# Fitting a Nanobody to FK506-Binding Protein 1B

The target is FK506-binding protein 1B from Neurospora crassa: MGVNKITHVAGTGPQPEAGQTVVIEYTGWLKDSSQADGKGAEFDSSIGRGDFVTQIGVGRLIRGWDEAVLKMKVGEKATLDISSDYGYGERGFHGHIPPNADLIFDVYLKGLQ

The starting nanobody, numbered sequentially along its chain: QVQLQESGGGLVQPGGSLRLSCAASGFTFSDRIMYWVRQAPEKGLEWVSTISPYDDIAYYKDSVKGRFTVSRDNAKNTLYLQMNSLKPEDAAQYYCATVEYVPYGELSYRGQGTQVTVSS

Co-folded model of the target and the binder:
């Protein structure tokens, strides 16, 4: 299964449409099933360096993000459980994300621009 | 604007050493994941090393482990690659690179590169 979204805080704002610019705070980990929350090594975070502002649903991001964020509402905080084929696949990403890695992201959809 | 400028390349004999530098500007260097990549003649772009700001962890392509060391100096906004025990197969144009945000899934910026030539 490509991406599973687990909502922790329901959003009350609008749902983004493909092509809209979203404002996101996130942290990403390699998935590690030996951890209670599945969160292994952290590989990226926007926290402390400014919100991630990007177009959504247009193929600019890994597939798991492009699909899952379109199903969020502004104000929503969720965890994305992304299989490797919806992430970085067999290639991985420059050493710190190994080949065939499943991913966990915490995502806060803060707004639209 | 993000700018990356590599230096320190040159001609070295097999077994020799070089230290590459990458001067960075236009972003907060201390919280950015930085990469070294290289391109050899008749080959595509090849990953060499990554240094993460998260726990300051370094990663290396298997063929360079034990010979290359990546490091950073956040006060100088400078990334380094110490290359020891150089081999002919290490000859390449070396680039430093970064990604704006990893969910983009590809490198966002790289410099002009610096040439490393290894000849007997």
């Amino acid at each position: 299964m490509g991406v599973n979204k687990i909502t922790h805080v329901a959003g009350t704002g609008p749902q983004p449409e493909a092509g809209q610019t979203v404002v996101i705070e996130y942290t990403g980990w390699l998935k590690d099933s030996s951890q209670a929350d599945g969160k292994g090594a952290e590989f990226d975070s926007s926290i402390g360096r400014g919100d991630f502002v990007t177009q959504i649903g247009v193929g600019r991001l890994i597939r798991g993000w492009d699909e899952a964020v379109l199903k969020m509402k502004v104000g929503e905080k969720a965890t994305l459980d992304i299989s490797s084929d919806y992430g970085y696949g067999e290639r991985g990403f420059h050493g710190h994300i190994p080949p065939n890695a499943d991913l966990i992201f915490d995502v806060y959809l803060k707004g639209l621009q | 604007q993000v700018q990356l400028q590599e230096s320190g390349g040159g001609l070295v004999q097999p077994g020799g050493s070089l230290r590459l530098s990458c001067a960075a500007s236009g972003f907060t260097f201390s919280d950015r994941i930085m990469y070294w990549v290289r391109q050899a003649p008749e080959k595509g772009l090849e990953w060499v090393s990554t240094i993460s700001p998260y726990d300051d962890i370094a990663y290396y392509k298997d063929s360079v482990k034990g010979r290359f060391t990546v490091s950073r100096d956040n006060a100088k906004n400078t990334l380094y690659l110490q290359m020891n025990s150089l081999k002919p197969e290490d000859a390449a144009q070396y680039y430093c690179a970064t990604v704006e945000y990893v969910p983009y899934g590809e490198l966002s910026y790289r410099g002009q590169g610096t040439q490393v030539t290894v000849s007997s």

Every structure and result here is a computational prediction, not a laboratory measurement.

## CDR3 and the aromatic pocket

What happens when the binder takes Y59H in CDR2 and Y101Q in CDR3?

Result: Predicted affinity falls sharply, so the starting design remains the reference, our best design so far. There, binder Y59 rests against target G95 and H96, while binder Y101 meets target Y26, R49 and F52 and hydrogen-bonds to the D51 backbone. The variant cannot be placed reliably. Losing broad tyrosine surfaces is a plausible cause, but either replacement could be responsible.

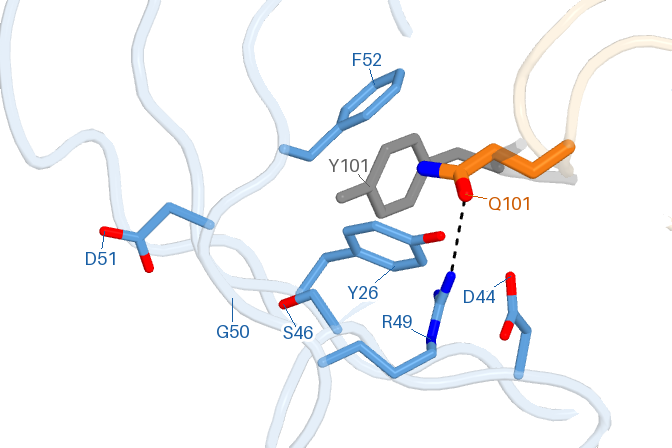
Y101Q, with the old side chain in gray, the new one in orange, and target residues including Y26, R49, D51 and F52 in blue. Each close-up shows one of several predicted models, with close polar atoms joined by dashes; the text goes by what most predictions agree on, which may be fewer bonds.

How does the binder respond to V102R and P103N, side by side in CDR3?

Result: A large fall in predicted affinity leaves the reference in place. Binder V102 normally nestles among target F43, D44, Y88 and F93, and binder P103 sits against target Y26, F52 and W65. No dependable pose emerges for the variant. This largely aromatic pocket probably offers little compensation for stripping water from charged or polar side chains.

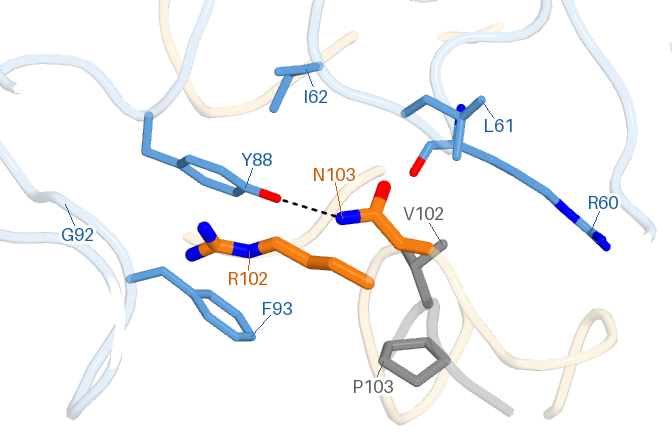
V102R and P103N near target L61, I62, Y88 and F93, with the old binder laid onto the new pose.

What about V102I and G105E, also in CDR3?

Result: Predicted affinity is essentially unchanged, and the variant is set aside. Isoleucine preserves valine's contacts and, one carbon larger, reaches target H96. Glutamate adds a salt bridge to target R91, a backbone hydrogen bond to R60, and packing against R60, L61 and I62. Losses elsewhere may offset these gains: binder I33 and Y35 stop packing against target H96, and binder Y54 leaves target F43.

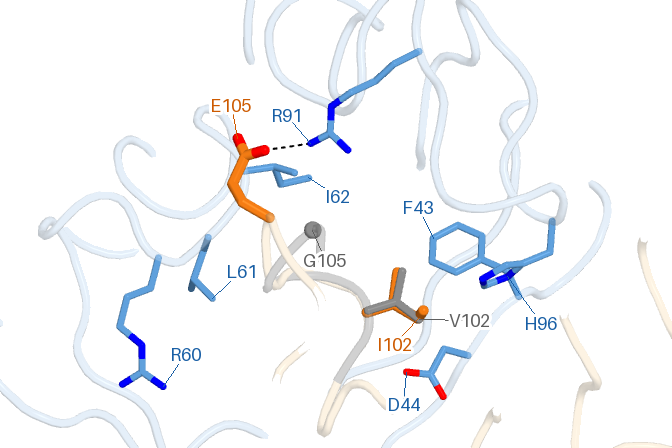
V102I and G105E with target F43, D44, R60, R91 and H96.

## The rim around target D44 and R49

Which way do D31N in CDR1 and Y54G in CDR2 move the binder?

Result: Predicted affinity falls, and the reference stands. Binder D31 originally lies against target R49, while binder Y54 covers target E42, F43 and D44, hydrogen-bonding to D44 and the S45 backbone. The variant's placement is uncertain. Removing a negative charge beside arginine could hurt, as could trading a whole ring for flexible glycine.

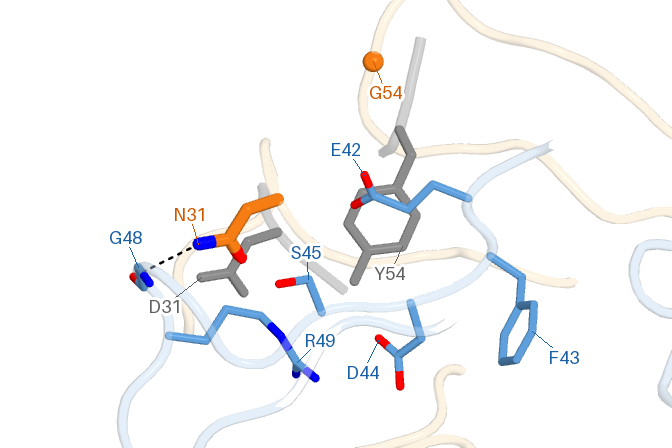
D31N and Y54G beside target E42, F43, D44, S45 and R49.

Suppose CDR3 carries Y101H together with V102I: what follows?

Result: Predicted affinity rises, and both replacements enter the reference. Histidine keeps a ring against target Y26 and F52, giving up tyrosine's packing against R49 and its bond to the D51 backbone for hydrogen bonds with Y26 and R49. Binder I102 has the same partners as valine. A compact polar ring seems well suited to this partly aromatic, partly charged site, although isoleucine may share the credit.

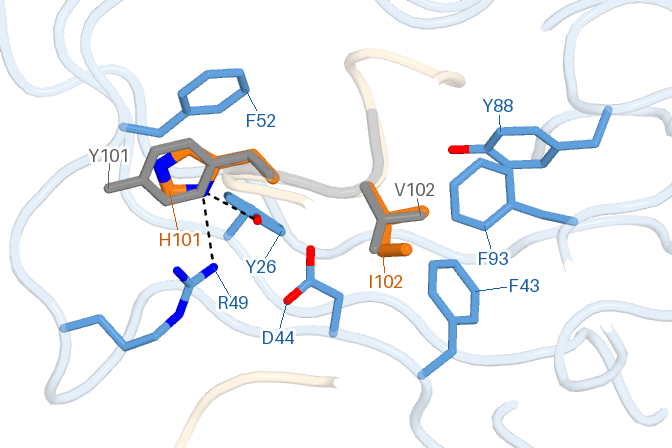
Y101H and V102I among target Y26, F43, R49, F52, Y88 and F93.

## The pocket and the target's H94–H96 loop

What do I33H in CDR1 and Y59N in CDR2 do to this reference?

Result: There is a fall in predicted affinity, so neither is kept. Binder H33 retains isoleucine's contact with target H96 and adds a hydrogen bond to D44. However, binder N59 only grazes target G95, where tyrosine covered G95 and H96. Binder Y35 and W47 also lose interactions with target H94. A looser hold on this loop may outweigh new bonds to target D44 and, elsewhere, R49.

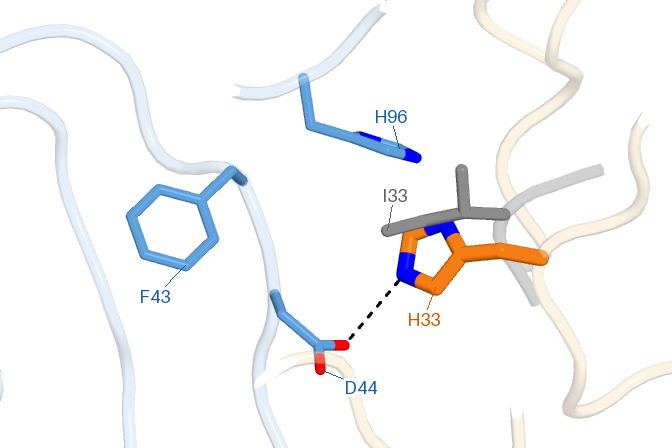
I33H beside target F43, D44 and H96.

How does CDR3 fare with P103W and L107Q?

Result: Predicted affinity falls steeply, and the variant is dropped. In the reference, binder P103 fits against target Y26, F52, W65 and F105, with a backbone hydrogen bond to I62, while binder L107 touches target H94. The variant has no trustworthy pose. Tryptophan may be too bulky, or the loop may need proline's rigidity, but the loss of leucine could also matter.

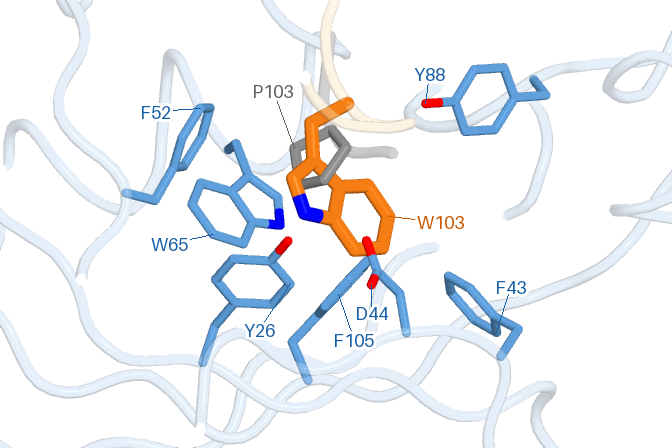
P103W with target Y26, F52, W65 and F105.

And if the CDR3 replacements are E100D and H101W?

Result: The reference holds, as predicted affinity falls. Aspartate preserves the backbone hydrogen bond from binder position 100 to target R49. Tryptophan spreads across target Y26, S46, R49, D51 and F52 but lacks histidine's hydrogen bonds, and binder D31, Y35 and Y54 each lose some packing. The wider ring may be unsettling the surrounding fit.

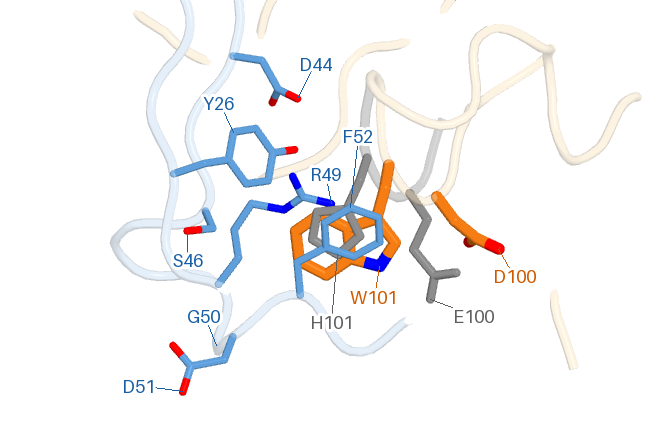
E100D and H101W near target Y26, S46, R49, D51 and F52.

What comes of pairing R32Y in CDR1 with I102Y in CDR3?

Result: Predicted affinity falls, and both are discarded. Locally, the chemistry looks attractive. Binder Y32 replaces a like-charge encounter with target R49 by packing and a hydrogen bond. Binder Y102 keeps isoleucine's partners, reaches target H96 and I97, and hydrogen-bonds to H96. Yet binder Y35 loses its hold on target F93 and H96, suggesting that the larger residue at 102 displaces a useful neighbor.

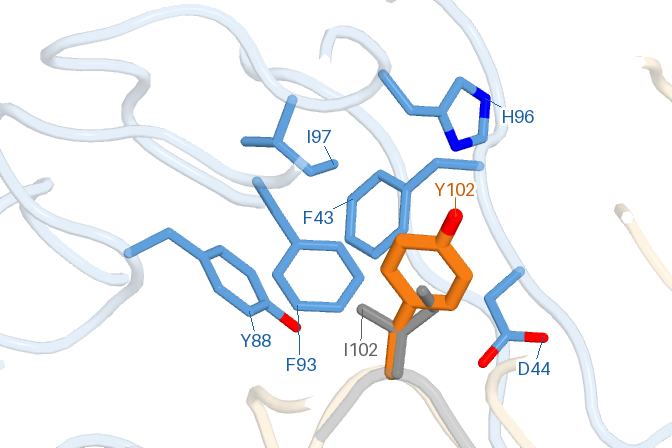
I102Y among target F43, Y88, F93, H96 and I97.

## CDR2 and the CDR3 contacts from target Y26 to R91

Where do T50N in CDR2 and Y104E in CDR3 lead?

Result: Predicted affinity falls far below that of the reference, which stays. Binder T50 ordinarily touches target H96 and hydrogen-bonds to the H94 backbone. Binder Y104 lies across target F52, T54, R60 and L61, with a hydrogen bond to T54. Glutamate probably suits the nonpolar part of that patch poorly, but the variant has no reliable pose, and T50N may contribute.

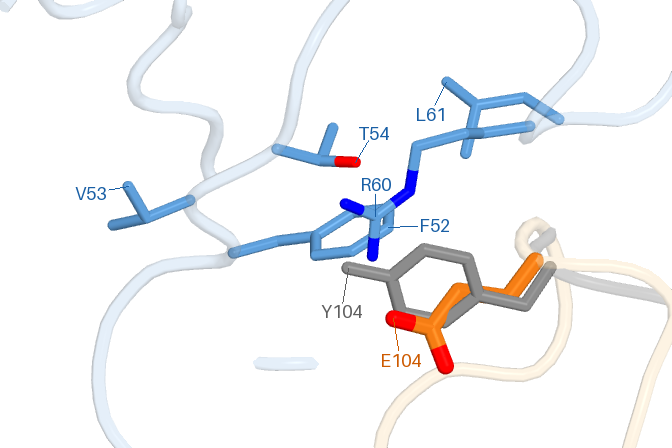
Y104E beside target F52, T54, R60 and L61.

What is the effect of D55I in CDR2 with G105Y in CDR3?

Result: A rise in predicted affinity makes this variant the reference. Tyrosine keeps glycine's backbone hydrogen bond to target R91, adds one to R60, and leans against I62, Y88 and R91. Binder I102 gains contact with target H96, though binder Y54 loses target F43 and D44. Filling the space beside glycine plausibly helps. Binder position 55 has no consistent target contact before or after, but an indirect effect remains possible.

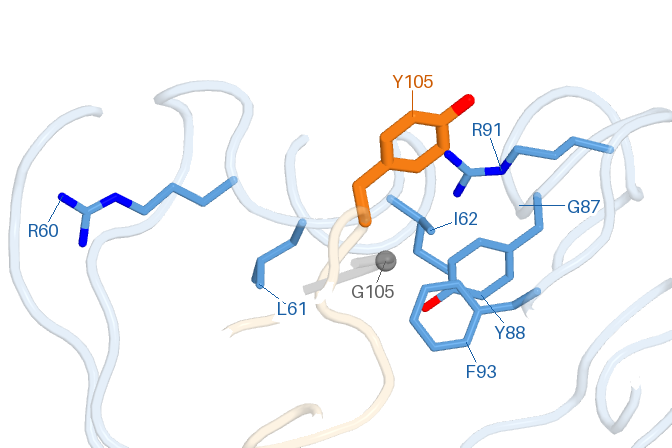
G105Y with target R60, I62, Y88 and R91.

What follows from P53Q in CDR2 and Y105E in CDR3?

Result: Predicted affinity rises sharply, and both replacements carry forward. Where proline had no lasting contact, binder Q53 hydrogen-bonds to target D44 and the F43 backbone, and neighboring binder Y54 engages target E42 and F43. Glutamate trades tyrosine's packing against target Y88 and R91 for packing against R60 and L61 and a salt bridge to R91. Binder E105 brought no net gain alongside V102I earlier, which hints that Q53 matters, but neither replacement is tested alone.

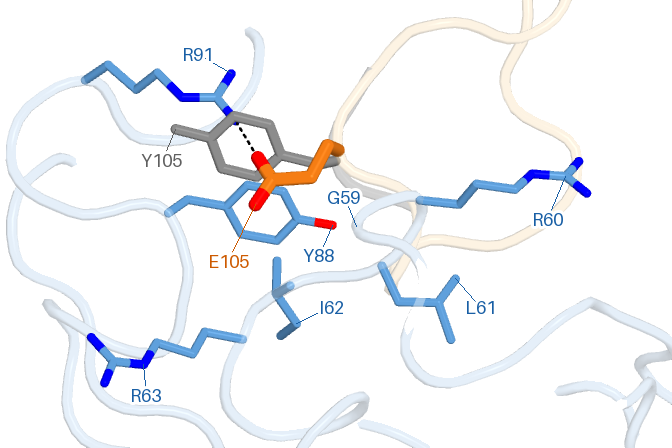
Y105E with target R60, L61, I62, Y88 and R91.

How do H101Y and E105P in CDR3 compare with this reference?

Result: Predicted affinity falls a long way, so neither is adopted. Tyrosine exchanges histidine's hydrogen bonds to target Y26 and R49 for bonds to the G50 and D51 backbone. Proline retains only the backbone bond to target R91, losing the salt bridge and the contacts along R60 to I62. Binder Q53 also loses its hydrogen bonds, so the disturbance appears to spread beyond CDR3.

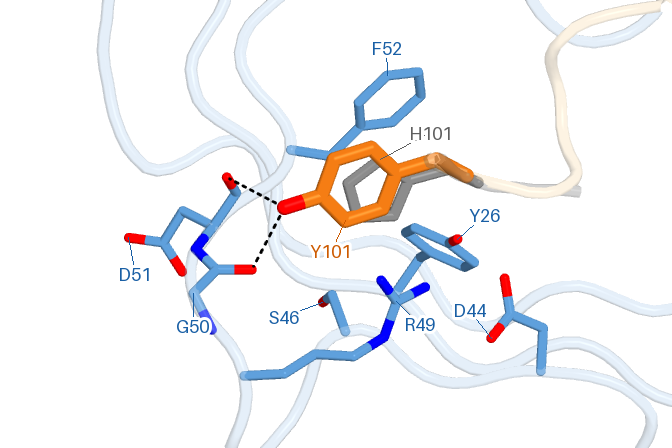
H101Y near target Y26, R49, G50, D51 and F52.

What happens with P103F and Y104L in CDR3?

Result: The fall in predicted affinity is large, and the reference is retained. There, binder P103 occupies the aromatic pocket, while binder Y104 rests on target F52, R60 and L61 and hydrogen-bonds to T54 and R60. The variant cannot be positioned with confidence. Hydrophobic character alone seems insufficient: phenylalanine changes proline's size and backbone constraint, and leucine lacks tyrosine's ring and hydroxyl.

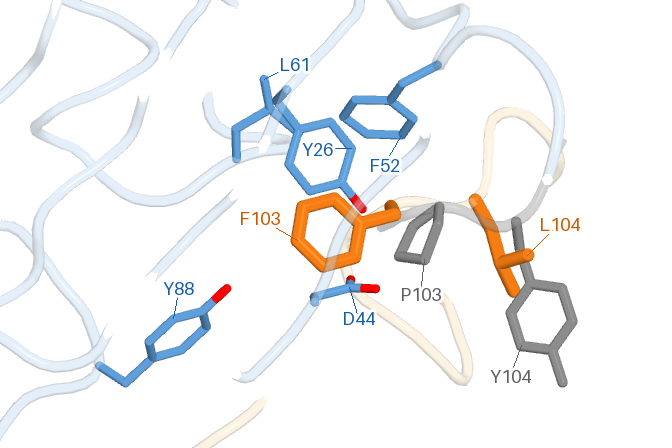
P103F and Y104L near target Y26, F52, L61 and Y88, with the old binder laid onto the new pose.

## The interface as a whole

The best design carries P53Q, D55I, Y101H, V102I and G105E, with predicted affinity far above the start: QVQLQESGGGLVQPGGSLRLSCAASGFTFSDRIMYWVRQAPEKGLEWVSTISQYIDIAYYKDSVKGRFTVSRDNAKNTLYLQMNSLKPEDAAQYYCATVEHIPYEELSYRGQGTQVTVSS

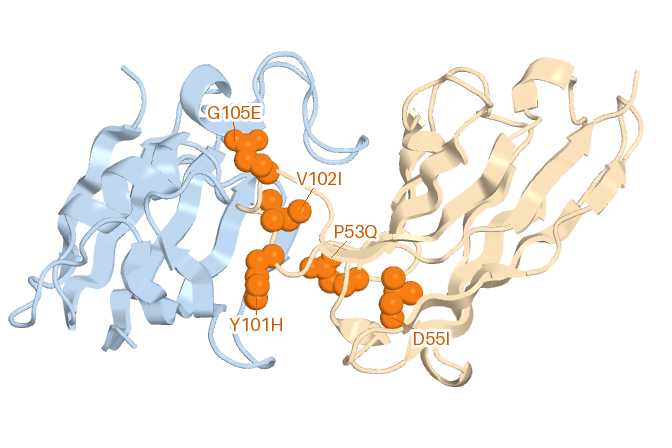
The final complex, with the target pale blue, the binder pale orange, and side chains that differ from the start as orange spheres.

What, then, does this target want? The predictions favor a closely fitted CDR3: histidine at 101 for hydrogen bonds with target Y26 and R49, a branched hydrophobic residue at 102, proline at 103 in the aromatic pocket, and tyrosine at 104. At binder position 105, they favor a side chain that reaches target I62 and R91, with glutamate in the best combination.

Around this core, they favor binder Q53 and Y54 along target E42 to D44, and binder Y35, W47, T50 and Y59 against target H94 to H96. They disfavor charge at binder 102 or 104, large rings at 102 or 103, tryptophan at 101, proline at 105, and smaller substitutes for the tyrosines at 54 and 59. Because replacements come in pairs, these preferences are inferences, and each new contact should be weighed against those lost elsewhere.